Client: The target is the transcription regulator PadR N-terminal domain-containing protein.

Target sequence: MSIGHTLLGLLESGPRHGYDLKRAFDEKFGHDRPLHYGQVYSTMSRLLKNGLVVVDGIEAGGGPERKRYAITDEGITDVQRWLATPEKPEPYLQSTLYTKVVLALLTHRDAADILDTQRSEHLRSMRILTDRKRKGDLADQLICDHALFHLEADLRWLELTAARLDKLREAVTR

Starting binder sequence: SDEEEKKLAKELEELAETMESATPETWEEVMDMIADFFAPVKGDPKLYKELKKLYKKFKKKINQ

Modelled complex:
């Protein structure tokens, strides 16, 4: 999971303070593992340095002044690029794919296209594995079959998710 | 709001750890964390008092 792209995407709905970003992240993406408080600010520091966010305002808040962060045009382009780039088919891919789909829905981008692009990348990987299996010994065949079963499961998930996009949009934008 | 209080207390512990490991390069970042955290603890007198104590300690540390 890319914490940086996720925080950027959350800022597309408007400027936020760091703690509010943490709460939004934990609510939508942090079910089993909330984002460590320090990670929010170390990530924001990097995004600031790279010009992907700016400080939009400073507020008094009962203690020291609070910073409010806003995404830049370059940050929006960076999120778009990340969403449009398919992930390498690897174990635990589902949390990244789920994040991309939800962020696309929240930012009014084409989630169906993300799923279609990902399907194409999975099919390419399956073709490579099928060719390798055909040329390999028993050990190669067993390794390739294990990977092919996982890719088939991912394809099933991609198909089901694509069919459920309207319901998912309603669930995440409530 | 038992669950909220537990979450805030855990986050305050994380903040305290970050303060202790802070370097001159991260002092502004840590100050931003401290500033931000005053808002969620505003309605919890125990956590608010603890945060003020940690803030004073951190300010003393960075002035050495």
């Amino acid at each position: 999971m890319s914490i940086g792209h996720t925080l950027l995407g959350l800022l597309e709905s408007g400027p936020r303070h760091g703690y509010d970003l943490k709460r939004a992240f934990d609510e939508k993406f942090g079910h089993d593992r909330p984002l460590h408080y320090g990670q929010v600010y170390s990530t924001m520091s990097r995004l600031l340095k790279n010009g992907l966010v700016v400080v939009d305002g400073i507020e008094a808040g009962g203690g020291p002044e609070r910073k409010r962060y806003a995404i830049t045009d370059e940050g929006i382009t960076d999120v778009q690029r990340w969403l449009a780039t398919p992930e390498k088919p690897e174990p635990y891919l589902q949390s990244t794919l789920y994040t991309k789909v939800v962020l696309a829905l929240l930012t009014h981008r084409d989630a169906a296209d993300i799923l279609d692009t990902q399907r194409s990348e999975h099919l390419r990987s399956m073709r490579i594995l099928t060719d390798r299996k055909r040329k390999g010994d028993l050990a190669d065949q067993l390794i390739c079959d294990h990977a092919l079963f996982h890719l088939e499961a991912d394809l099933r998930w991609l198909e089901l998710t694509a069919a459920r996009l309207d319901k998912l949009r309603e669930a995440v934008t409530r | 709001s038992d669950e909220e209080e537990k979450k805030l207390a855990k986050e305050l512990e994380e903040l305290a750890e970050t303060m202790e490991s802070a370097t001159p390069e991260t002092w502004e970042e840590v100050m931003d964390m401290i500033a931000d955290f005053f808002a969620p603890v505003k309605g919890d007198p125990k956590l608010y008092k603890e945060l003020k104590k940690l803030y004073k300690k951190f300010k003393k540390k960075i002035n050495q």

All structures and outcomes here are model predictions, untested by experiment.

Is T18M, in the binder's first helix, a favourable change for binding?

Consultant: It is predicted to be neutral, so the starting design remains the reference. T18 only grazes target H36, whereas the longer methionine rests against target G38, and binder Y55 picks up target G63. These additions apparently count for little.

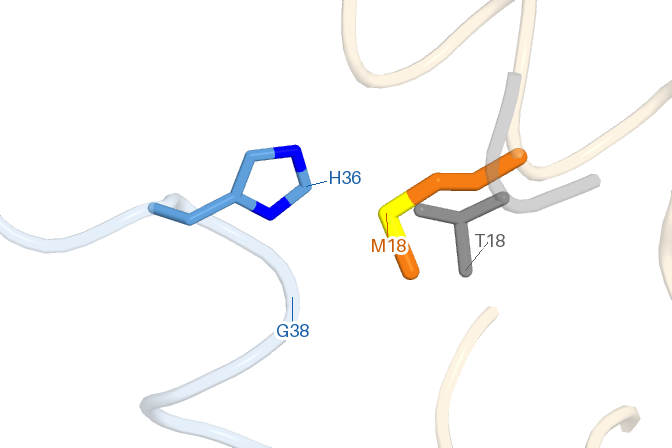
Binder T18M near target H36 and G38, with the old side chain gray, the new one orange and target residues blue. Throughout, dashed lines are the polar contacts of just the one model drawn; only those that persist from model to model count as bonds in the text.

Client: True or false: E28M with A35L, both in the second helix, would favour binding.

Consultant: False; the pair is predicted to be far worse. In the reference, E28 forms a salt bridge with target K67, and A35 sits against target P64 and R66. The mutant cannot be placed on the target with confidence, so its contacts are unknown. Losing the charge or crowding the alanine's site could be responsible.

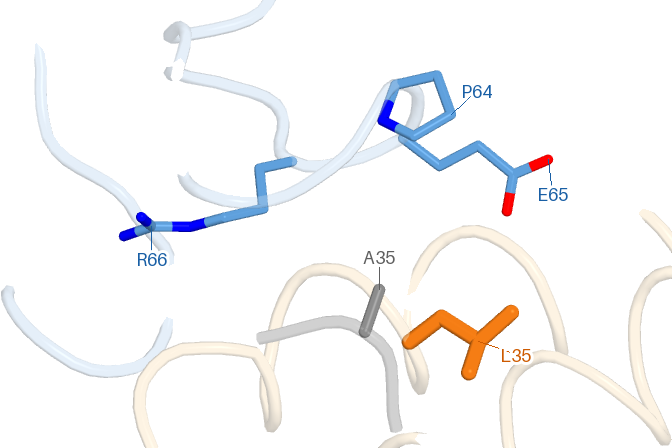
Binder A35L with target P64, E65 and R66.

Client: Would you expect K7E with F38I to loosen the binder's hold?

Consultant: Yes, the modelled hold loosens. K7, in the first helix, pairs with target D26 but lies near the like-charged target R23; glutamate merely brushes target K22, and binder E4 loses its salt bridge to R23. F38, in the second helix, covers the target's G62, G63 and P64 loop, which isoleucine hardly reaches. A flat ring probably suits that exposed backbone, though either mutation could cause the decline.

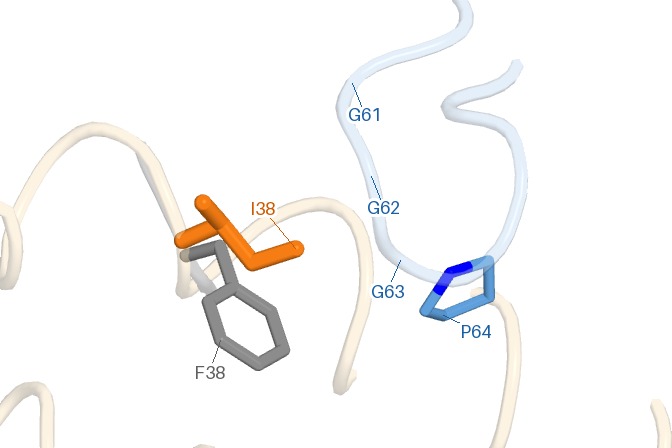
Binder F38I beside target G61, G62, G63 and P64.

Client: With M31R, would the binder hold on more firmly?

Consultant: No, about as firmly as before, by prediction. M31, in the second helix, only skims target P64, and arginine finds no lasting partner. The salt bridge from binder K7 to target D26 also disappears, without evident cost.

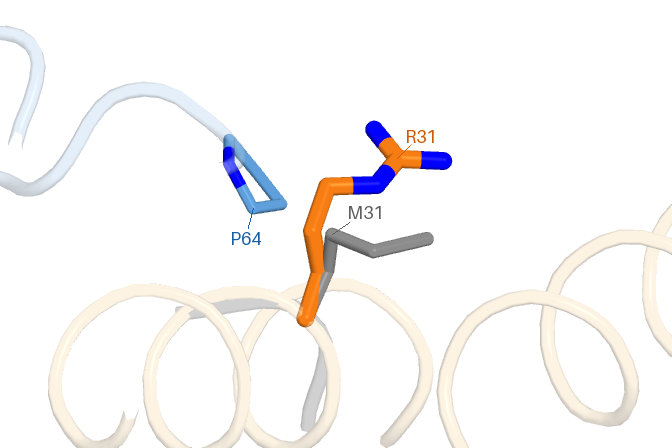
Binder M31R near target P64.

Client: Is E29P a favourable change?

Consultant: Yes, it is predicted to be favourable, and this design becomes the reference. Proline lies against target Y41, S42 and S45, just as glutamate does. Its compact ring may suit that uncharged patch, and position 29 comes early in the second helix, where proline is often tolerated. The first helix's contacts also change: binder E11 and E14 gain hydrogen bonds to target Y37 and H36 respectively, while E4 and K7 lose their salt bridges and E11 leaves target K22.

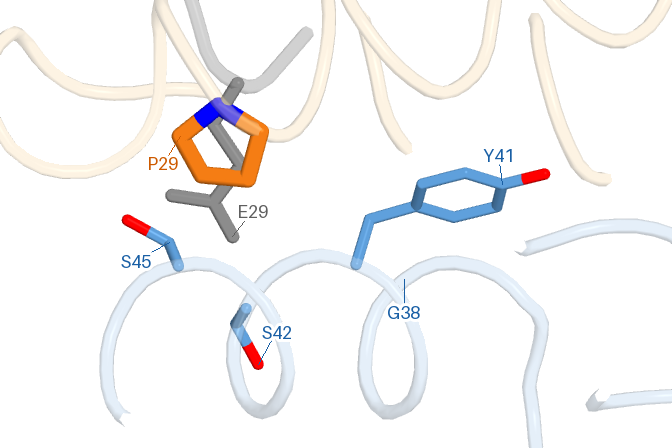
Binder E29P with target G38, Y41, S42 and S45.

Client: True or false: relative to this reference, K7R would favour binding.

Consultant: False; it is expected to disfavour binding. Lysine is already near target R23, and arginine presses directly against it, plausibly increasing the repulsion. Binder D36 gains contact with target G18, but P29 leaves target S42, and binder K52 loses a hydrogen bond to the backbone of target G62.

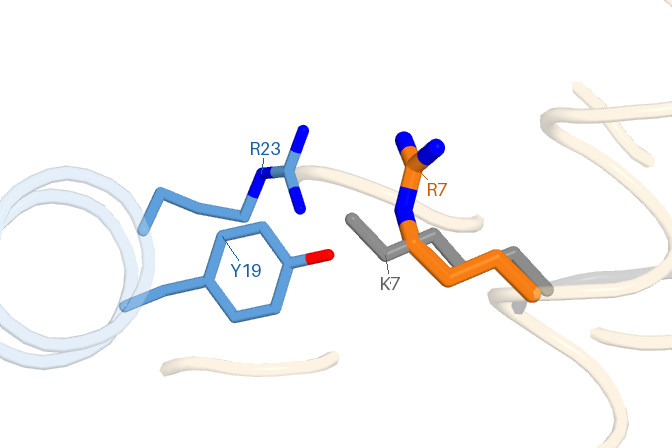
Binder K7R with target Y19 and R23.

Client: Would Y55F, in the third helix, loosen the hold?

Consultant: No, the predicted hold is essentially unchanged. Both rings lie against target G63 and P64, so the hydroxyl seems dispensable. Binder K52 again loses its bond to target G62, which suggests that this bond matters little.

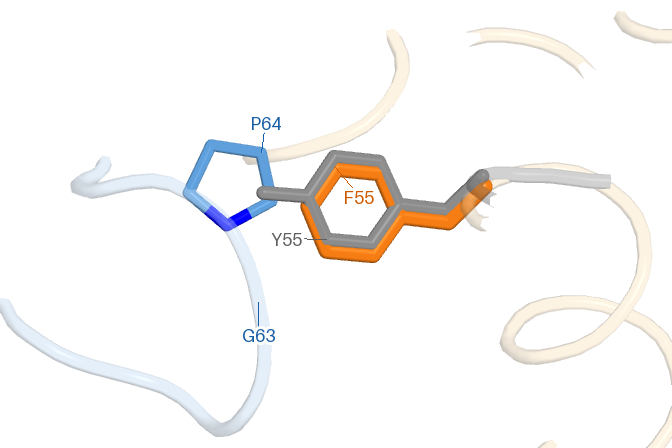
Binder Y55F against target G63 and P64.

Client: And with Y55E, would the binder grip more firmly?

Consultant: No, the computed grip is about the same, and Y55 stays. Glutamate keeps target P64 but gives up G63, and binder M31 slips off P64. Binder Y48 replaces K52 in bonding to the backbone of target G62. Position 55 apparently can do without a ring.

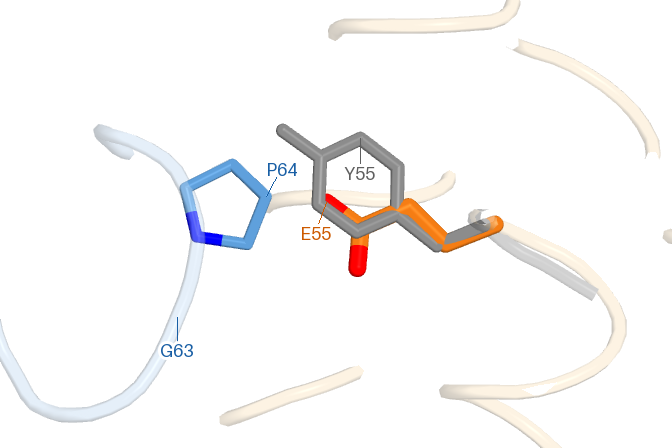
Binder Y55E beside target G63 and P64.

Client: Is D32E, in the second helix, favourable?

Consultant: No, it is predicted to be strongly unfavourable. Aspartate touches target Y41 and K67 and forms a salt bridge with the lysine. Glutamate still touches both and hydrogen-bonds to target Y69, but the bridge is gone. Binder P29 also lifts off target S42 and S45, although E4 regains its bridge to target R23. The extra methylene probably misplaces the charge and unsettles this part of the helix.

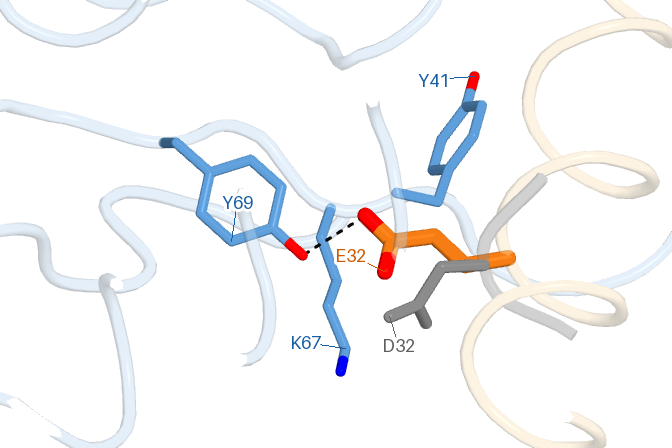
Binder D32E among target Y41, K67 and Y69.

Client: True or false: P40V with Y55W would favour binding.

Consultant: True, according to the prediction, and both mutations enter the reference. Valine, at the end of the second helix, meets target Y19 as proline does. Tryptophan meets target G63 and P64 as tyrosine does, while binder K52 loses its bond to target G62. The contacts do not explain the gain. Valine might ease the helix, or the wider ring might cover the loop better, but neither can be credited alone.

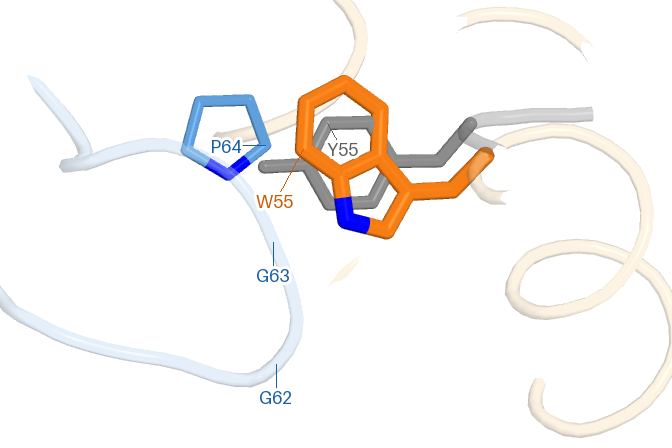
Binder Y55W with target G62, G63 and P64.

Client: Would you expect V40F to loosen the hold?

Consultant: Yes, it loosens greatly in the model. Phenylalanine still touches target Y19, but binder E11 no longer lies against that ring, E14 loses its bond to the backbone of target Y37, and P29 leaves target S42. A site that accepts proline or valine may be too tight for so large a group.

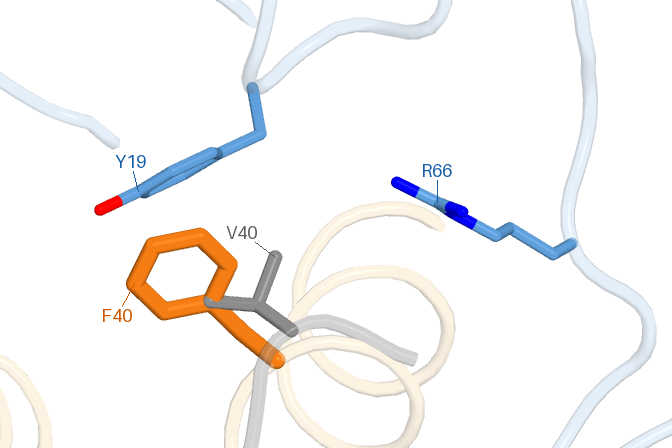
Binder V40F near target Y19 and R66.

Client: With P29G, would the binder hold on more firmly?

Consultant: No, less firmly, by prediction. Proline spans target Y41, S42 and S45, whereas glycine scarcely reaches Y41. Removing the side chain probably leaves a gap, and it makes the backbone more flexible too.

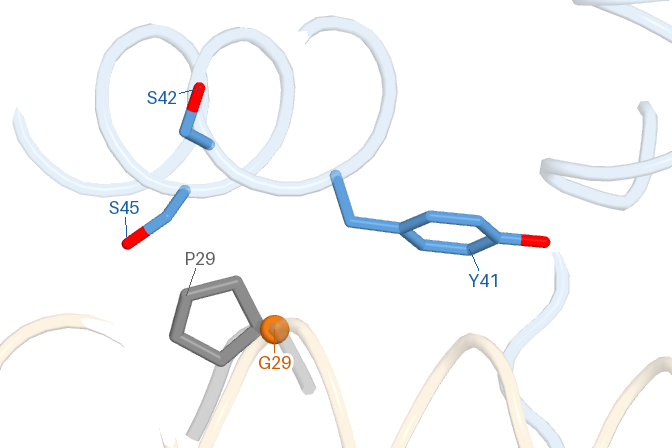
Binder P29G with target Y41, S42 and S45.

Client: Is M19I with F37L a favourable change?

Consultant: No, the pair is computed to be very unfavourable. Neither residue at position 19, in the first helix, has a stable target contact. Binder F37, in the second helix, touches target Y19 and Y37, but leucine keeps only Y37. Binder L8 and E14 gain contacts with target Y19 and H36 respectively, while E11 loses its hydrogen bond to target Y37. Losing an aromatic partner for the tyrosines is a plausible cause, but M19I could also disturb the binder's fold.

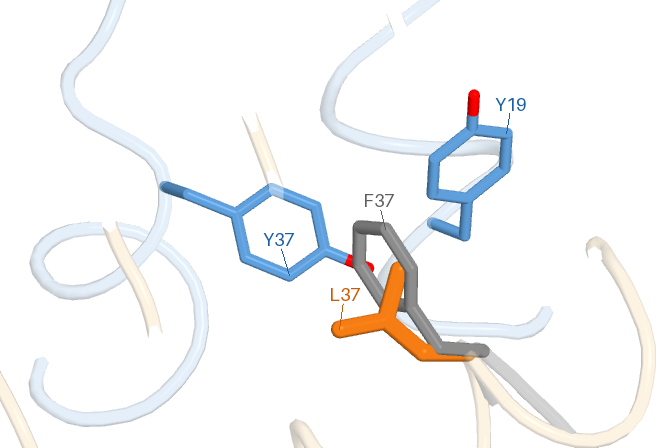
Binder F37L with target Y19 and Y37.

Client: True or false: E11Q, in the first helix, would favour binding.

Consultant: False; predicted binding weakens. Glutamate touches and hydrogen-bonds to target Y19 and Y37, while glutamine holds only Y19. Binder E14 also loses target H36 and Y37, although M33 gains contact with target G38 and a backbone hydrogen bond to Y37. A carboxylate accepts hydrogen bonds through both oxygens, which probably suits the paired tyrosines better than an amide.

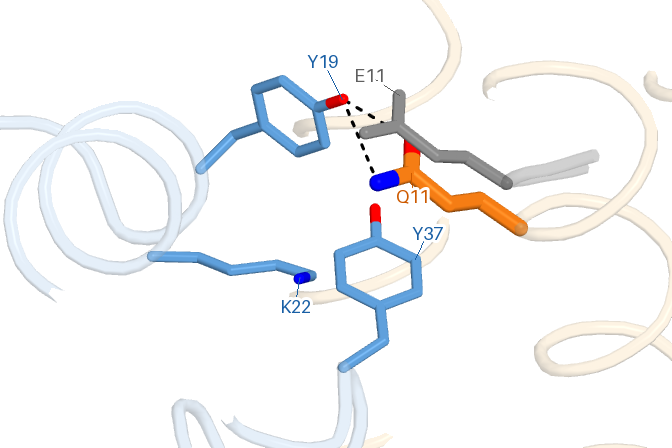
Binder E11Q with target Y19, K22 and Y37.

Client: Would T18W loosen the hold?

Consultant: No, the modelled hold tightens, and this becomes the reference. Threonine has no persistent contact here, whereas tryptophan reaches from the first helix to target G38 and Y41. Binder F38 does give up target P64. The earlier methionine reaches G38 without benefit, so the broad ring and its added contact with Y41 probably make the difference.

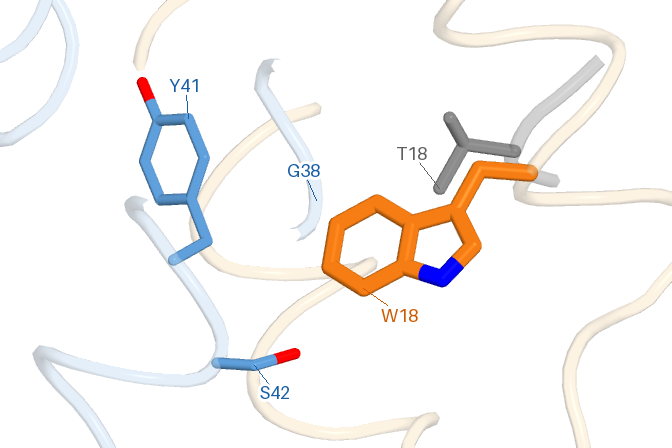
Binder T18W with target G38, Y41 and S42.

Client: With A35R, would the binder grip more firmly?

Consultant: No, the expected grip is weaker. Arginine keeps alanine's contacts with target P64 and R66 and adds E65, without forming a salt bridge. Binder F38 regains P64, but M31 and I34 lose it, and D32 loses a hydrogen bond to target Y69. The long side chain may push the loop aside, and it brings positive charge near R66.

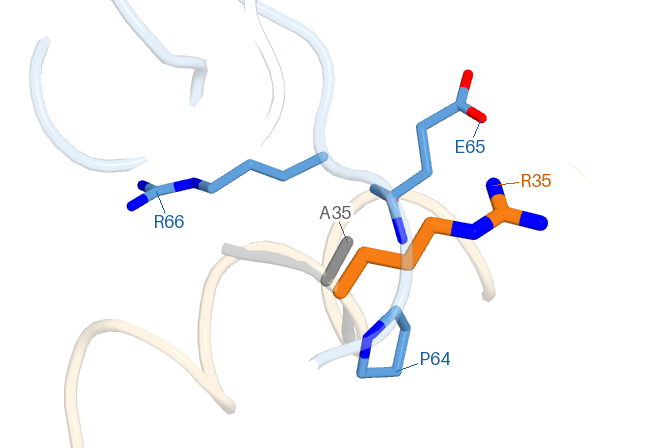
Binder A35R against target P64, E65 and R66.

Client: Is P29G with A35P favourable?

Consultant: No, it is predicted to be far worse. Glycine again keeps just a glancing contact with target Y41, losing S42 and S45. P35 adds target E65 to alanine's P64 and R66, but binder M31 loses target P64, D32 its bond to target Y69, and D36 its close fit against target Y41. P29G alone does less harm on an earlier reference, so a proline in mid-helix probably adds damage by distorting the backbone.

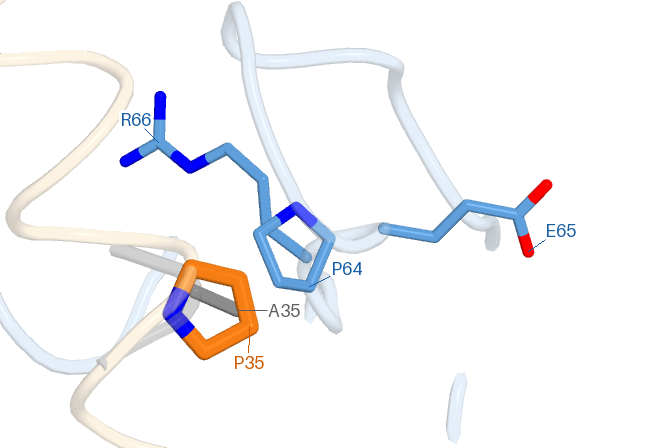
Binder A35P with target P64, E65 and R66.

Client: True or false: E28Y would favour binding.

Consultant: False; it is predicted to disfavour binding heavily. The salt bridge to target K67 vanishes, tyrosine finds no stable contact, and binder P29 loses target S45. This fits the result for E28M with A35L, and suggests that the negative charge is important.

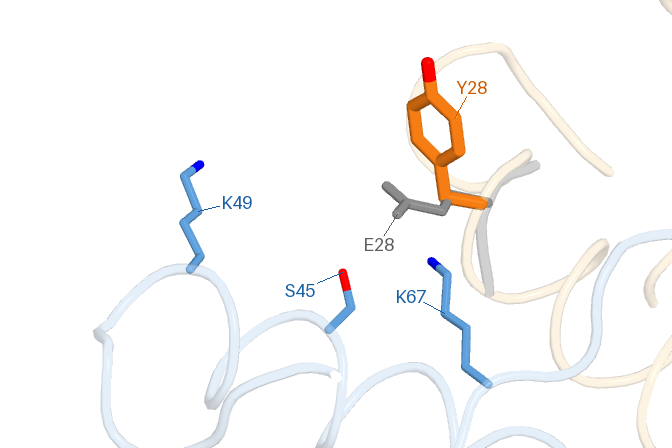
Binder E28Y near target S45, K49 and K67.

Client: Which design is best overall?

Consultant: The one carrying T18W, E29P, P40V and Y55W. It is predicted to bind far better than the starting design, with a confidently modelled interface.

Its sequence is: SDEEEKKLAKELEELAEWMESATPETWEPVMDMIADFFAVVKGDPKLYKELKKLWKKFKKKINQ

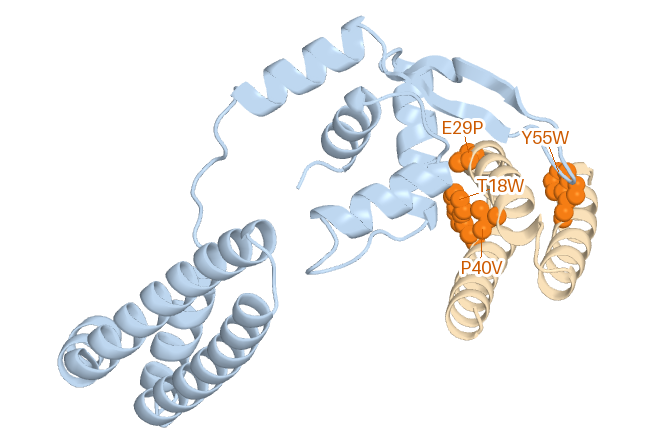
The final complex, with the target pale blue, the binder pale orange and side chains that differ from the start as orange spheres.

Client: What does this target want from a binder?

Consultant: The predictions favour well-placed acids and close nonpolar contacts, mostly from the second helix. Binder E28 and the short D32 pair with target K67, and E11 links target Y19 and Y37. Binder D36 forms a salt bridge with target R66 and hydrogen bonds with target Y41 and the backbone of G18 and Y19, though no design varies it.

Around target Y41, they favour a broad ring at binder position 18 and proline at 29. Small residues suit 35, beside target P64 and R66, and 40, beside target Y19. Binder F37, against the target's tyrosines, and F38, on its glycine-rich loop, look worth keeping, although each is changed only alongside another mutation. Positions 31 and 55 are more forgiving, and the gain with W55 cannot be separated from V40.

The predictions argue against removing the charge at binder positions 11 or 28, lengthening D32, placing bulk at 35 or 40, and using glycine at 29, arginine at 7 or, probably, proline at 35.